# Tuning a minibinder against a Nocardia DUF4351 protein

The target is a DUF4351 domain-containing protein from Nocardia.

Target sequence: MEKSPNATNDLFSLFTYISKVSETNARNLGRVVDQLGPLAKEIAITTAEQLRAEGEAKTLLRQLALKFGPLPDEVVDRIHAGDSAELETWAERVLTATTLDEFFA

Starting minibinder: SSRRERARRLFGRMDDLEAQILFLLAEANADELLGAEEPDDRLLRDNEGFRDYLDRQARRARDPERREFLEVARDILDEALERYRRRFA

Folding the sequences together gives this model.
């Protein structure tokens, strides 16, 4: 058995490290990605987008729980599955919605 | 052959995108350290931390090829840090 683990999970851990500890590594990441082959570059870019979306979803879920109390698992899953446009829309609605049904409308 | 030449041979055989990125970052950071025109405490601290991170990842590697690859990356950065410190300390 010699297949690499899920490459996205490995990169997620690396990009989490970069975001926490090193302005130097964050600055140089763009240059490094340019040196990768096309498939590896696409995976690296997709992983970075996933990390950003995960942070946005976590913030949104905290806000929803503060406003509406404990959230059903299906709501949590739906927020984590949101794309960038959905997360942006939901971030605006959390300020004004009075129910979860209104929030998701 | 240099450390970079040996590491480049390992790089081509790596099926490990994380390790490849770590290695390229070590090279980019080493070049930045060696090209520094004046002391930069953040540059130094960031790279001391990254050197320790590489060392930890090498120690945790069960695959000997991954371990060697990360040790070379760490050593490239260590050499740059030593030269940086001699210039500015």
């Amino acid at each position: 058995m010699e297949k690499s683990p899920n490459a996205t999970n490995d990169l997620f851990s690396l990009f989490t490290y970069i975001s926490k500890v090193s302005e130097t590594n964050a600055r140089n990441l763009g240059r490094v990605v340019d040196q990768l082959g096309p498939l590896a570059k696409e995976i690296a870019i997709t992983t970075a987008e996933q990390l950003r979306a995960e942070g946005e979803a976590k913030t949104l879920l905290r806000q929803l729980a503060l406003k509406f109390g404990p959230l059903p698992d299906e709501v949590v899953d739906r927020i984590h599955a949101g794309d960038s446009a959905e997360l942006e829309t939901w971030a605006e609605r959390v300020l004004t919605a009075t129910t979860l049904d209104e929030f998701f409308a | 052959s240099s450390r970079r030449e040996r590491a480049r041979r390992l790089f081509g055989r790596m099926d490990d995108l994380e390790a490849q990125i770590l290695f390229l970052l070590a090279e980019a950071n080493a070049d930045e350290l060696l090209g520094a025109e004046e002391p930069d405490d953040r540059l130094l601290r960031d790279n001391e931390g990254f050197r320790d991170y590489l060392d930890r990842q090498a120690r945790r590697a069960r695959d000997p090829e991954r371990r060697e690859f990360l040790e070379v990356a760490r050593d490239i950065l260590d050499e740059a840090l030593e030269r940086y410190r001699r210039r500015f300390a």

Every structure and binding outcome here is a prediction, with no measured affinity behind it.

## Step 1: E18H/L24K

Is E18H/L24K tolerated without loss of affinity?

Result: Yes, and predicted affinity even improves, making this the current lead.

The binder's Glu18 lies against the target's Leu14 and like-charged Asp10; in a shifted pose, His18 meets Ile43 instead. Lys24 keeps Leu24's contact with target Val32 but loses Gln35, while binder Ile21 trades Leu14 for Val32 and Ala40. Relieving charge repulsion may help, though neither substitution is tested alone.

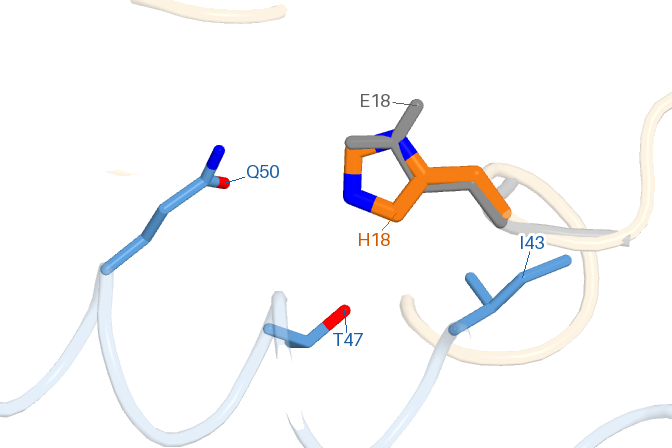
E18H near target Ile43, Thr47 and Gln50, with the old binder laid onto the new pose (old side chain gray, new orange, target residues blue). Dashes in these pictures mark polar contacts in a single prediction; the description keeps to bonds found in a majority of the models.

## Step 2: Q20R/I21V

What does Q20R/I21V do to binding?

Result: Predicted binding becomes much weaker.

No reliable pose emerges. In the current lead, Gln20 only grazes target Leu36, but Ile21 nestles among target Val32, Ala40, Ile43 and Ala44. Valine may underfill that hydrophobic patch, or the added arginine may interfere.

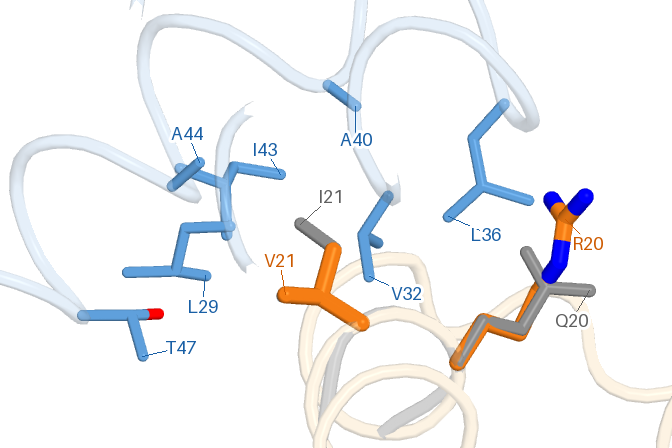
Q20R/I21V overlaid on the earlier pose, near target Val32, Leu36, Ala40 and Ile43.

## Step 3: L22F/A28S

Is L22F/A28S an upgrade over the current lead?

Result: No, it's a large predicted downgrade.

The binder's Leu22 just brushes target Thr47, and its Ala28 rests on target Asn28. The variant cannot be placed with confidence, so either the added bulk or the added polarity could be responsible.

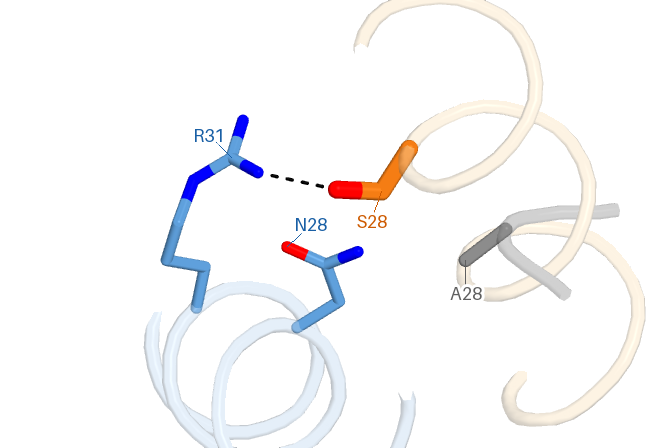
A28S beside target Asn28 and Arg31.

## Step 4: I21L/N29Y

Is affinity preserved with I21L/N29Y?

Result: No, predicted affinity falls sharply.

The pose becomes uncertain. Leucine changes the branching of the side chain in the hydrophobic patch, while tyrosine replaces the binder amide that hydrogen-bonds to target Asn25 and Asn28. Either could spoil a close fit.

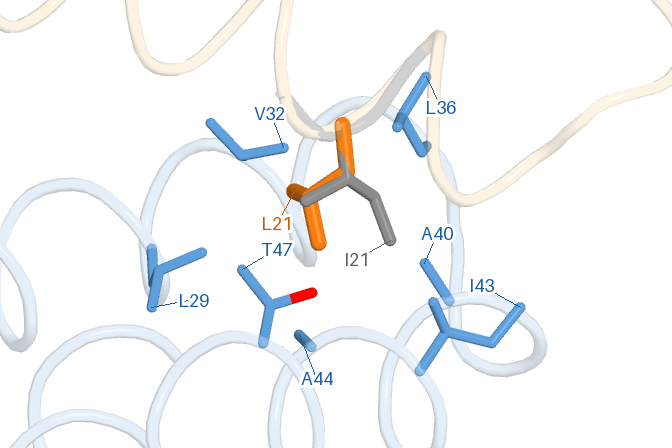
I21L overlaid on the earlier pose, among target Val32, Ala40, Ile43 and Ala44.

## Step 5: L25R/Y53Q

How does L25R/Y53Q affect binding?

Result: Modelled binding weakens greatly.

The binder's Leu25 packs against target Asn28 and Leu29. Its Tyr53 covers target Gln50, Leu51 and Glu54, hydrogen-bonding to Gln50. The variant has no dependable pose, plausibly because both its helix 2 and helix 3 give up nonpolar surface.

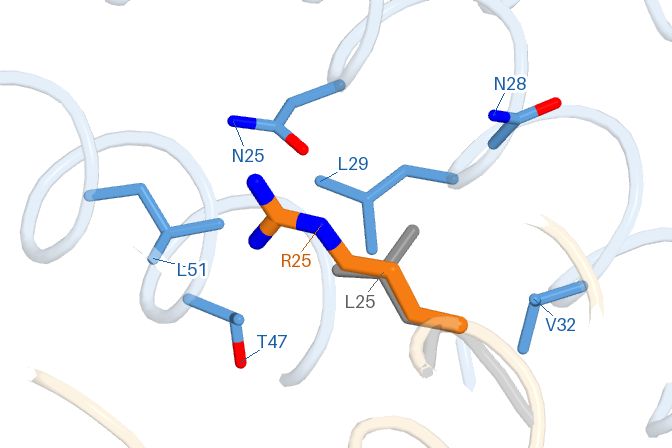
L25R overlaid on the earlier pose, near target Asn28 and Leu29.

## Step 6: L17M

Does L17M improve on the current lead?

Result: Yes, it's a predicted upgrade and becomes the current lead.

Like Leu17, the binder's Met17 touches target Ala40 and Ile43, but it lets go of Leu39. Binder Asp46 also stops touching target Ser22. Flexible methionine may settle more comfortably here, but the contacts do not explain the gain.

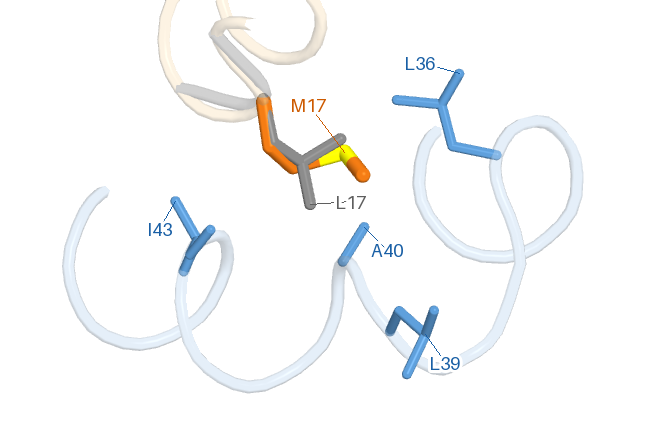
L17M near target Leu39, Ala40 and Ile43.

## Step 7: M17R/A28K

Is M17R/A28K tolerated?

Result: No, much of the predicted affinity is lost.

Arg17 still reaches target Ala40 and Ile43. Lys28 keeps target Asn28, adds Arg31 and Val32, and hydrogen-bonds to Gln35. The extra contacts may be outweighed by placing one positive charge on a hydrophobic surface and another beside an arginine.

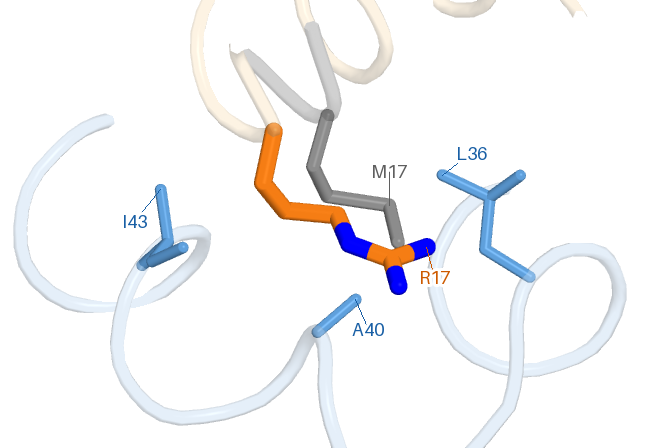
M17R near target Leu36, Ala40 and Ile43.

## Step 8: L25E/N29Y

What consequence does L25E/N29Y have for binding?

Result: Binding is predicted to be far weaker.

No convincing pose is found. Glutamate would bring a charge next to target Leu29, and tyrosine again removes the binder's partner for target Asn25 and Asn28. Their effects cannot be separated.

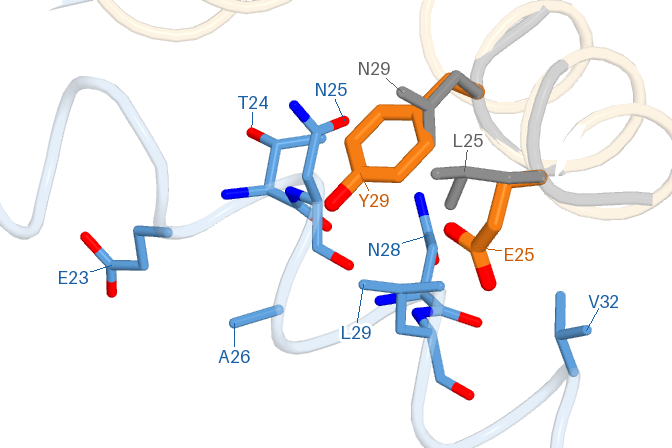
L25E/N29Y overlaid on the earlier pose, near target Asn25, Asn28 and Leu29.

## Step 9: Q20I/L25W

Is Q20I/L25W an upgrade?

Result: No, the prediction is a steep downgrade.

Ile20 sits more firmly on target Leu36 than Gln20 does. Trp25 keeps Leu25's partners, adds target Asn25, Thr47 and Leu51, and hydrogen-bonds to the Asn25 backbone. Meanwhile, binder Met17 loses target Ala40. The large ring might disturb the helix's seating, but the contacts offer no clear explanation.

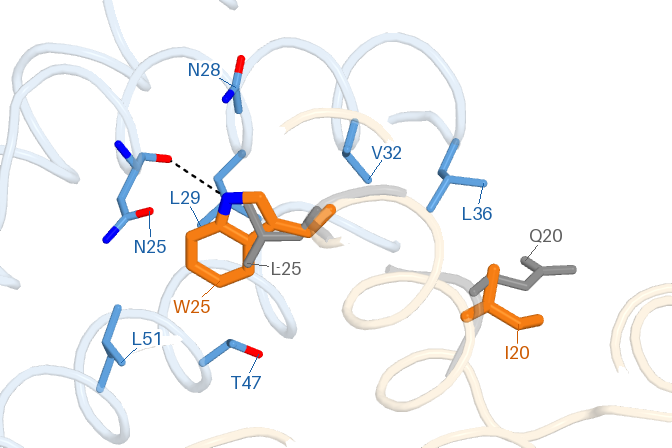
Q20I/L25W near target Asn25, Leu29, Leu36, Thr47 and Leu51.

## Step 10: K24W/G49W

Can the binder take K24W/G49W without losing affinity?

Result: No, computed affinity drops heavily.

The binder's Lys24 leans on target Val32, while Gly49 scarcely reaches target Glu54 and Lys58. With tryptophan at both, the pose is unreliable. At least one ring may be too bulky for its site.

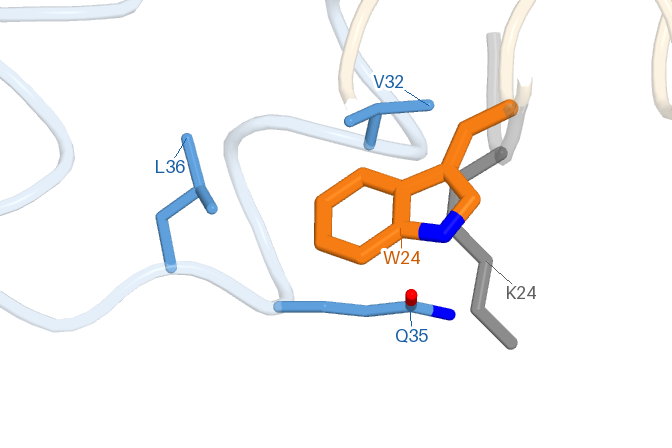
K24W near target Val32, Gln35 and Leu36.

## Step 11: I21A/A28T

What happens to binding with I21A/A28T?

Result: It becomes much weaker in the prediction.

The pose shifts, leaving Ala21 only skimming target Leu11, Leu14, Val32 and Leu36. Binder Met17 loses target Ile43 and binder Phe50 loses target Leu51, though Thr28 stays on target Asn28. Ile21 may be an anchor, but threonine could share the blame.

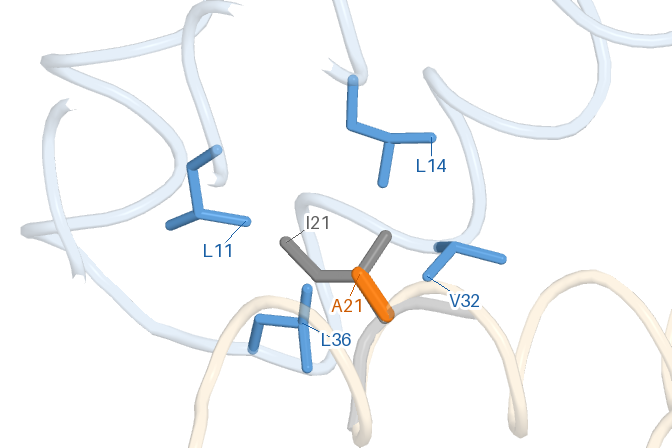
I21A near target Leu11, Leu14, Val32 and Leu36, with the old binder laid onto the new pose.

## Step 12: A28L

Does A28L beat the current lead?

Result: No, it's a major predicted downgrade.

Leucine touches target Asn28 just as alanine does, so the contacts alone don't account for it. This lone substitution suggests that the site has little room, consistent with the paired losses involving serine, lysine and threonine.

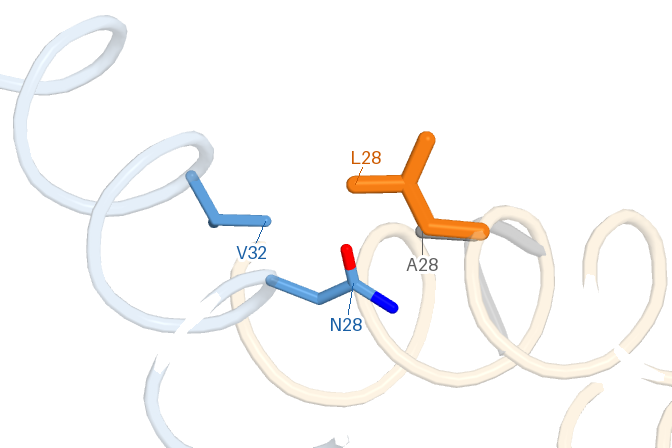
A28L near target Asn28 and Val32, with the old binder laid onto the new pose.

## Step 13: D46W

Does affinity hold up under D46W?

Result: No, predicted affinity falls a long way.

The binder's Asp46, on helix 3, hydrogen-bonds to target Thr24. Tryptophan alone is enough to leave the pose in doubt, probably because a bulky ring cannot replace a compact hydrogen-bond acceptor.

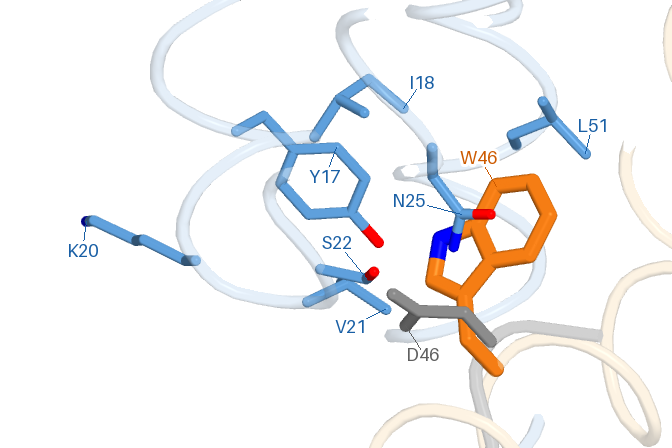
D46W near target Val21, Ser22 and Asn25.

## Step 14: I21Y/D46Y

How does binding respond to I21Y/D46Y?

Result: Predicted binding weakens severely.

There is no trustworthy pose. Tyrosine may crowd the patch that binder Ile21 fills, and it displaces the aspartate that bonds to target Thr24. Either could suffice.

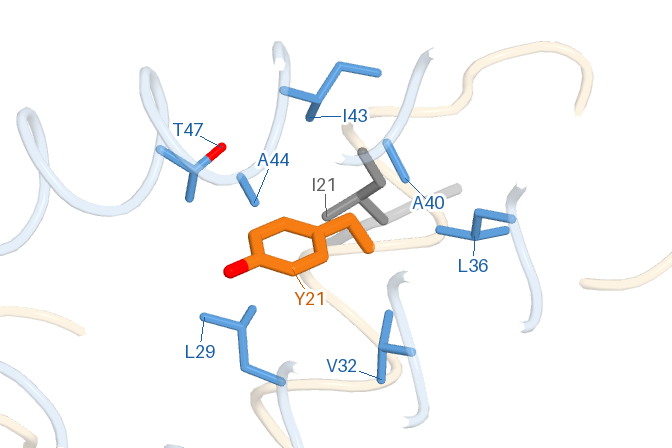
I21Y among target Val32, Ala40, Ile43 and Ala44.

## Step 15: N29R/D52F

Is N29R/D52F an advance on the current lead?

Result: No, it's predicted to be far worse.

The variant finds no secure placement. It gives up Asn29, which bonds to the target's asparagines, and Asp52, which forms a salt bridge with target Lys58. Those losses probably outweigh any relief of repulsion between Asp52 and target Glu54.

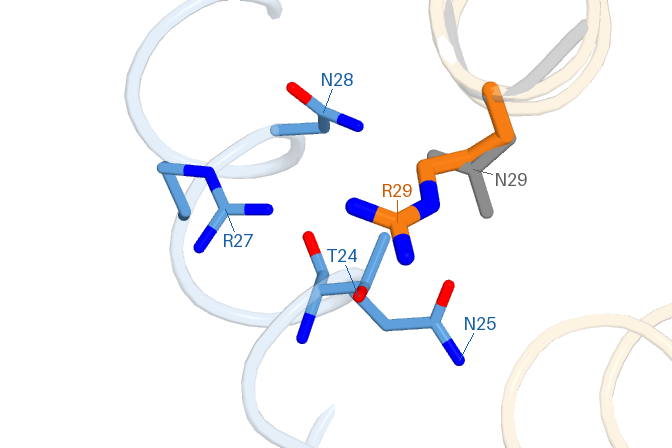
N29R overlaid on the earlier pose, near target Asn25, Arg27 and Asn28.

## Step 16: G49F/Y53F

Is G49F/Y53F tolerated without loss of affinity?

Result: Yes, and predicted affinity improves greatly, making this the current lead.

Where glycine made only glancing contact, Phe49 packs against target Val21, Leu51, Glu54, Gly55 and Lys58. Phe53 retains tyrosine's packing but drops the hydrogen bond to target Gln50, which now bonds to binder His18. Binder Arg60 gains a hydrogen bond to the target's His80 backbone. Filling the space over Gly49 is a plausible cause, though neither substitution is isolated.

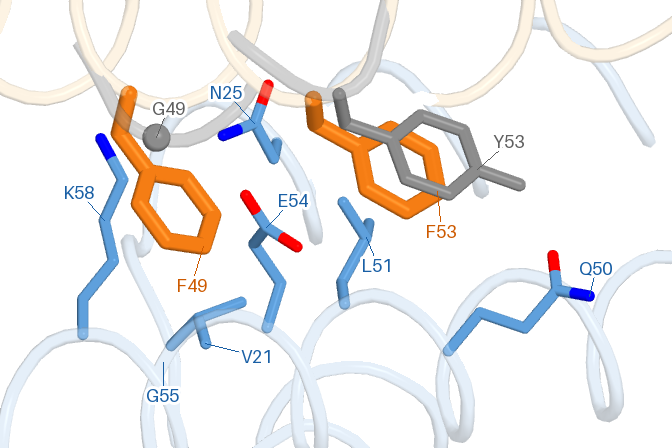
G49F/Y53F near target Val21, Gln50, Leu51, Glu54, Gly55 and Lys58.

## The resulting design

The best design overall carries L17M/E18H/L24K/G49F/Y53F. It has a confidently modelled interface and is predicted to bind far better than the start.

Final sequence: SSRRERARRLFGRMDDMHAQILFKLAEANADELLGAEEPDDRLLRDNEFFRDFLDRQARRARDPERREFLEVARDILDEALERYRRRFA

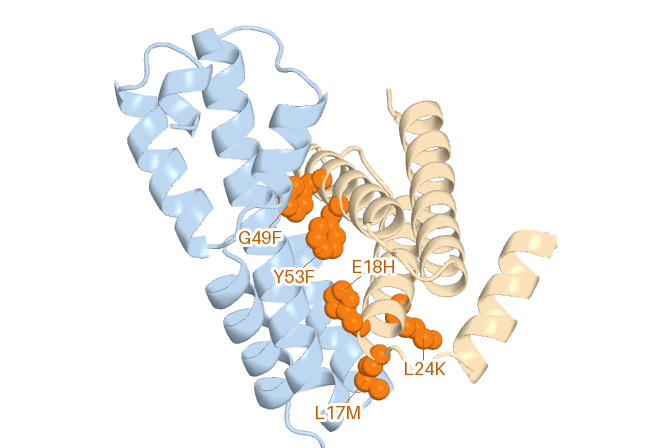
The final complex, with the target pale blue, the binder pale orange and side chains that differ from the start as orange spheres.

## What this target wants

On binder helix 2, the predictions favor medium-sized hydrophobic side chains: Met17 and Ile21 against the target's Val32, Ala40, Ile43 and Ala44 patch, and Leu25 against Leu29. They also favor keeping Ala28 small and Asn29 paired with target Asn25 and Asn28. His18 and Lys24 are favored as a pair.

On helix 3, they favor phenylalanines at 49 and 53, flanking Phe50 around target Leu51, with Asp46 bonded to target Thr24. Salt bridges complete the modelled interface, joining binder Glu32, Arg42, Asp52 and Arg56 to target Arg27, Glu23, Lys58 and Glu54, respectively.

The clearest things to avoid are leucine at binder position 28 and tryptophan at 46. Paired substitutions also argue, less directly, against replacing Ile21, Leu25 or Asn29 and against a charge at 17. Extra contacts are no guarantee: the predictions favor added bulk where the interface seems to have space to fill.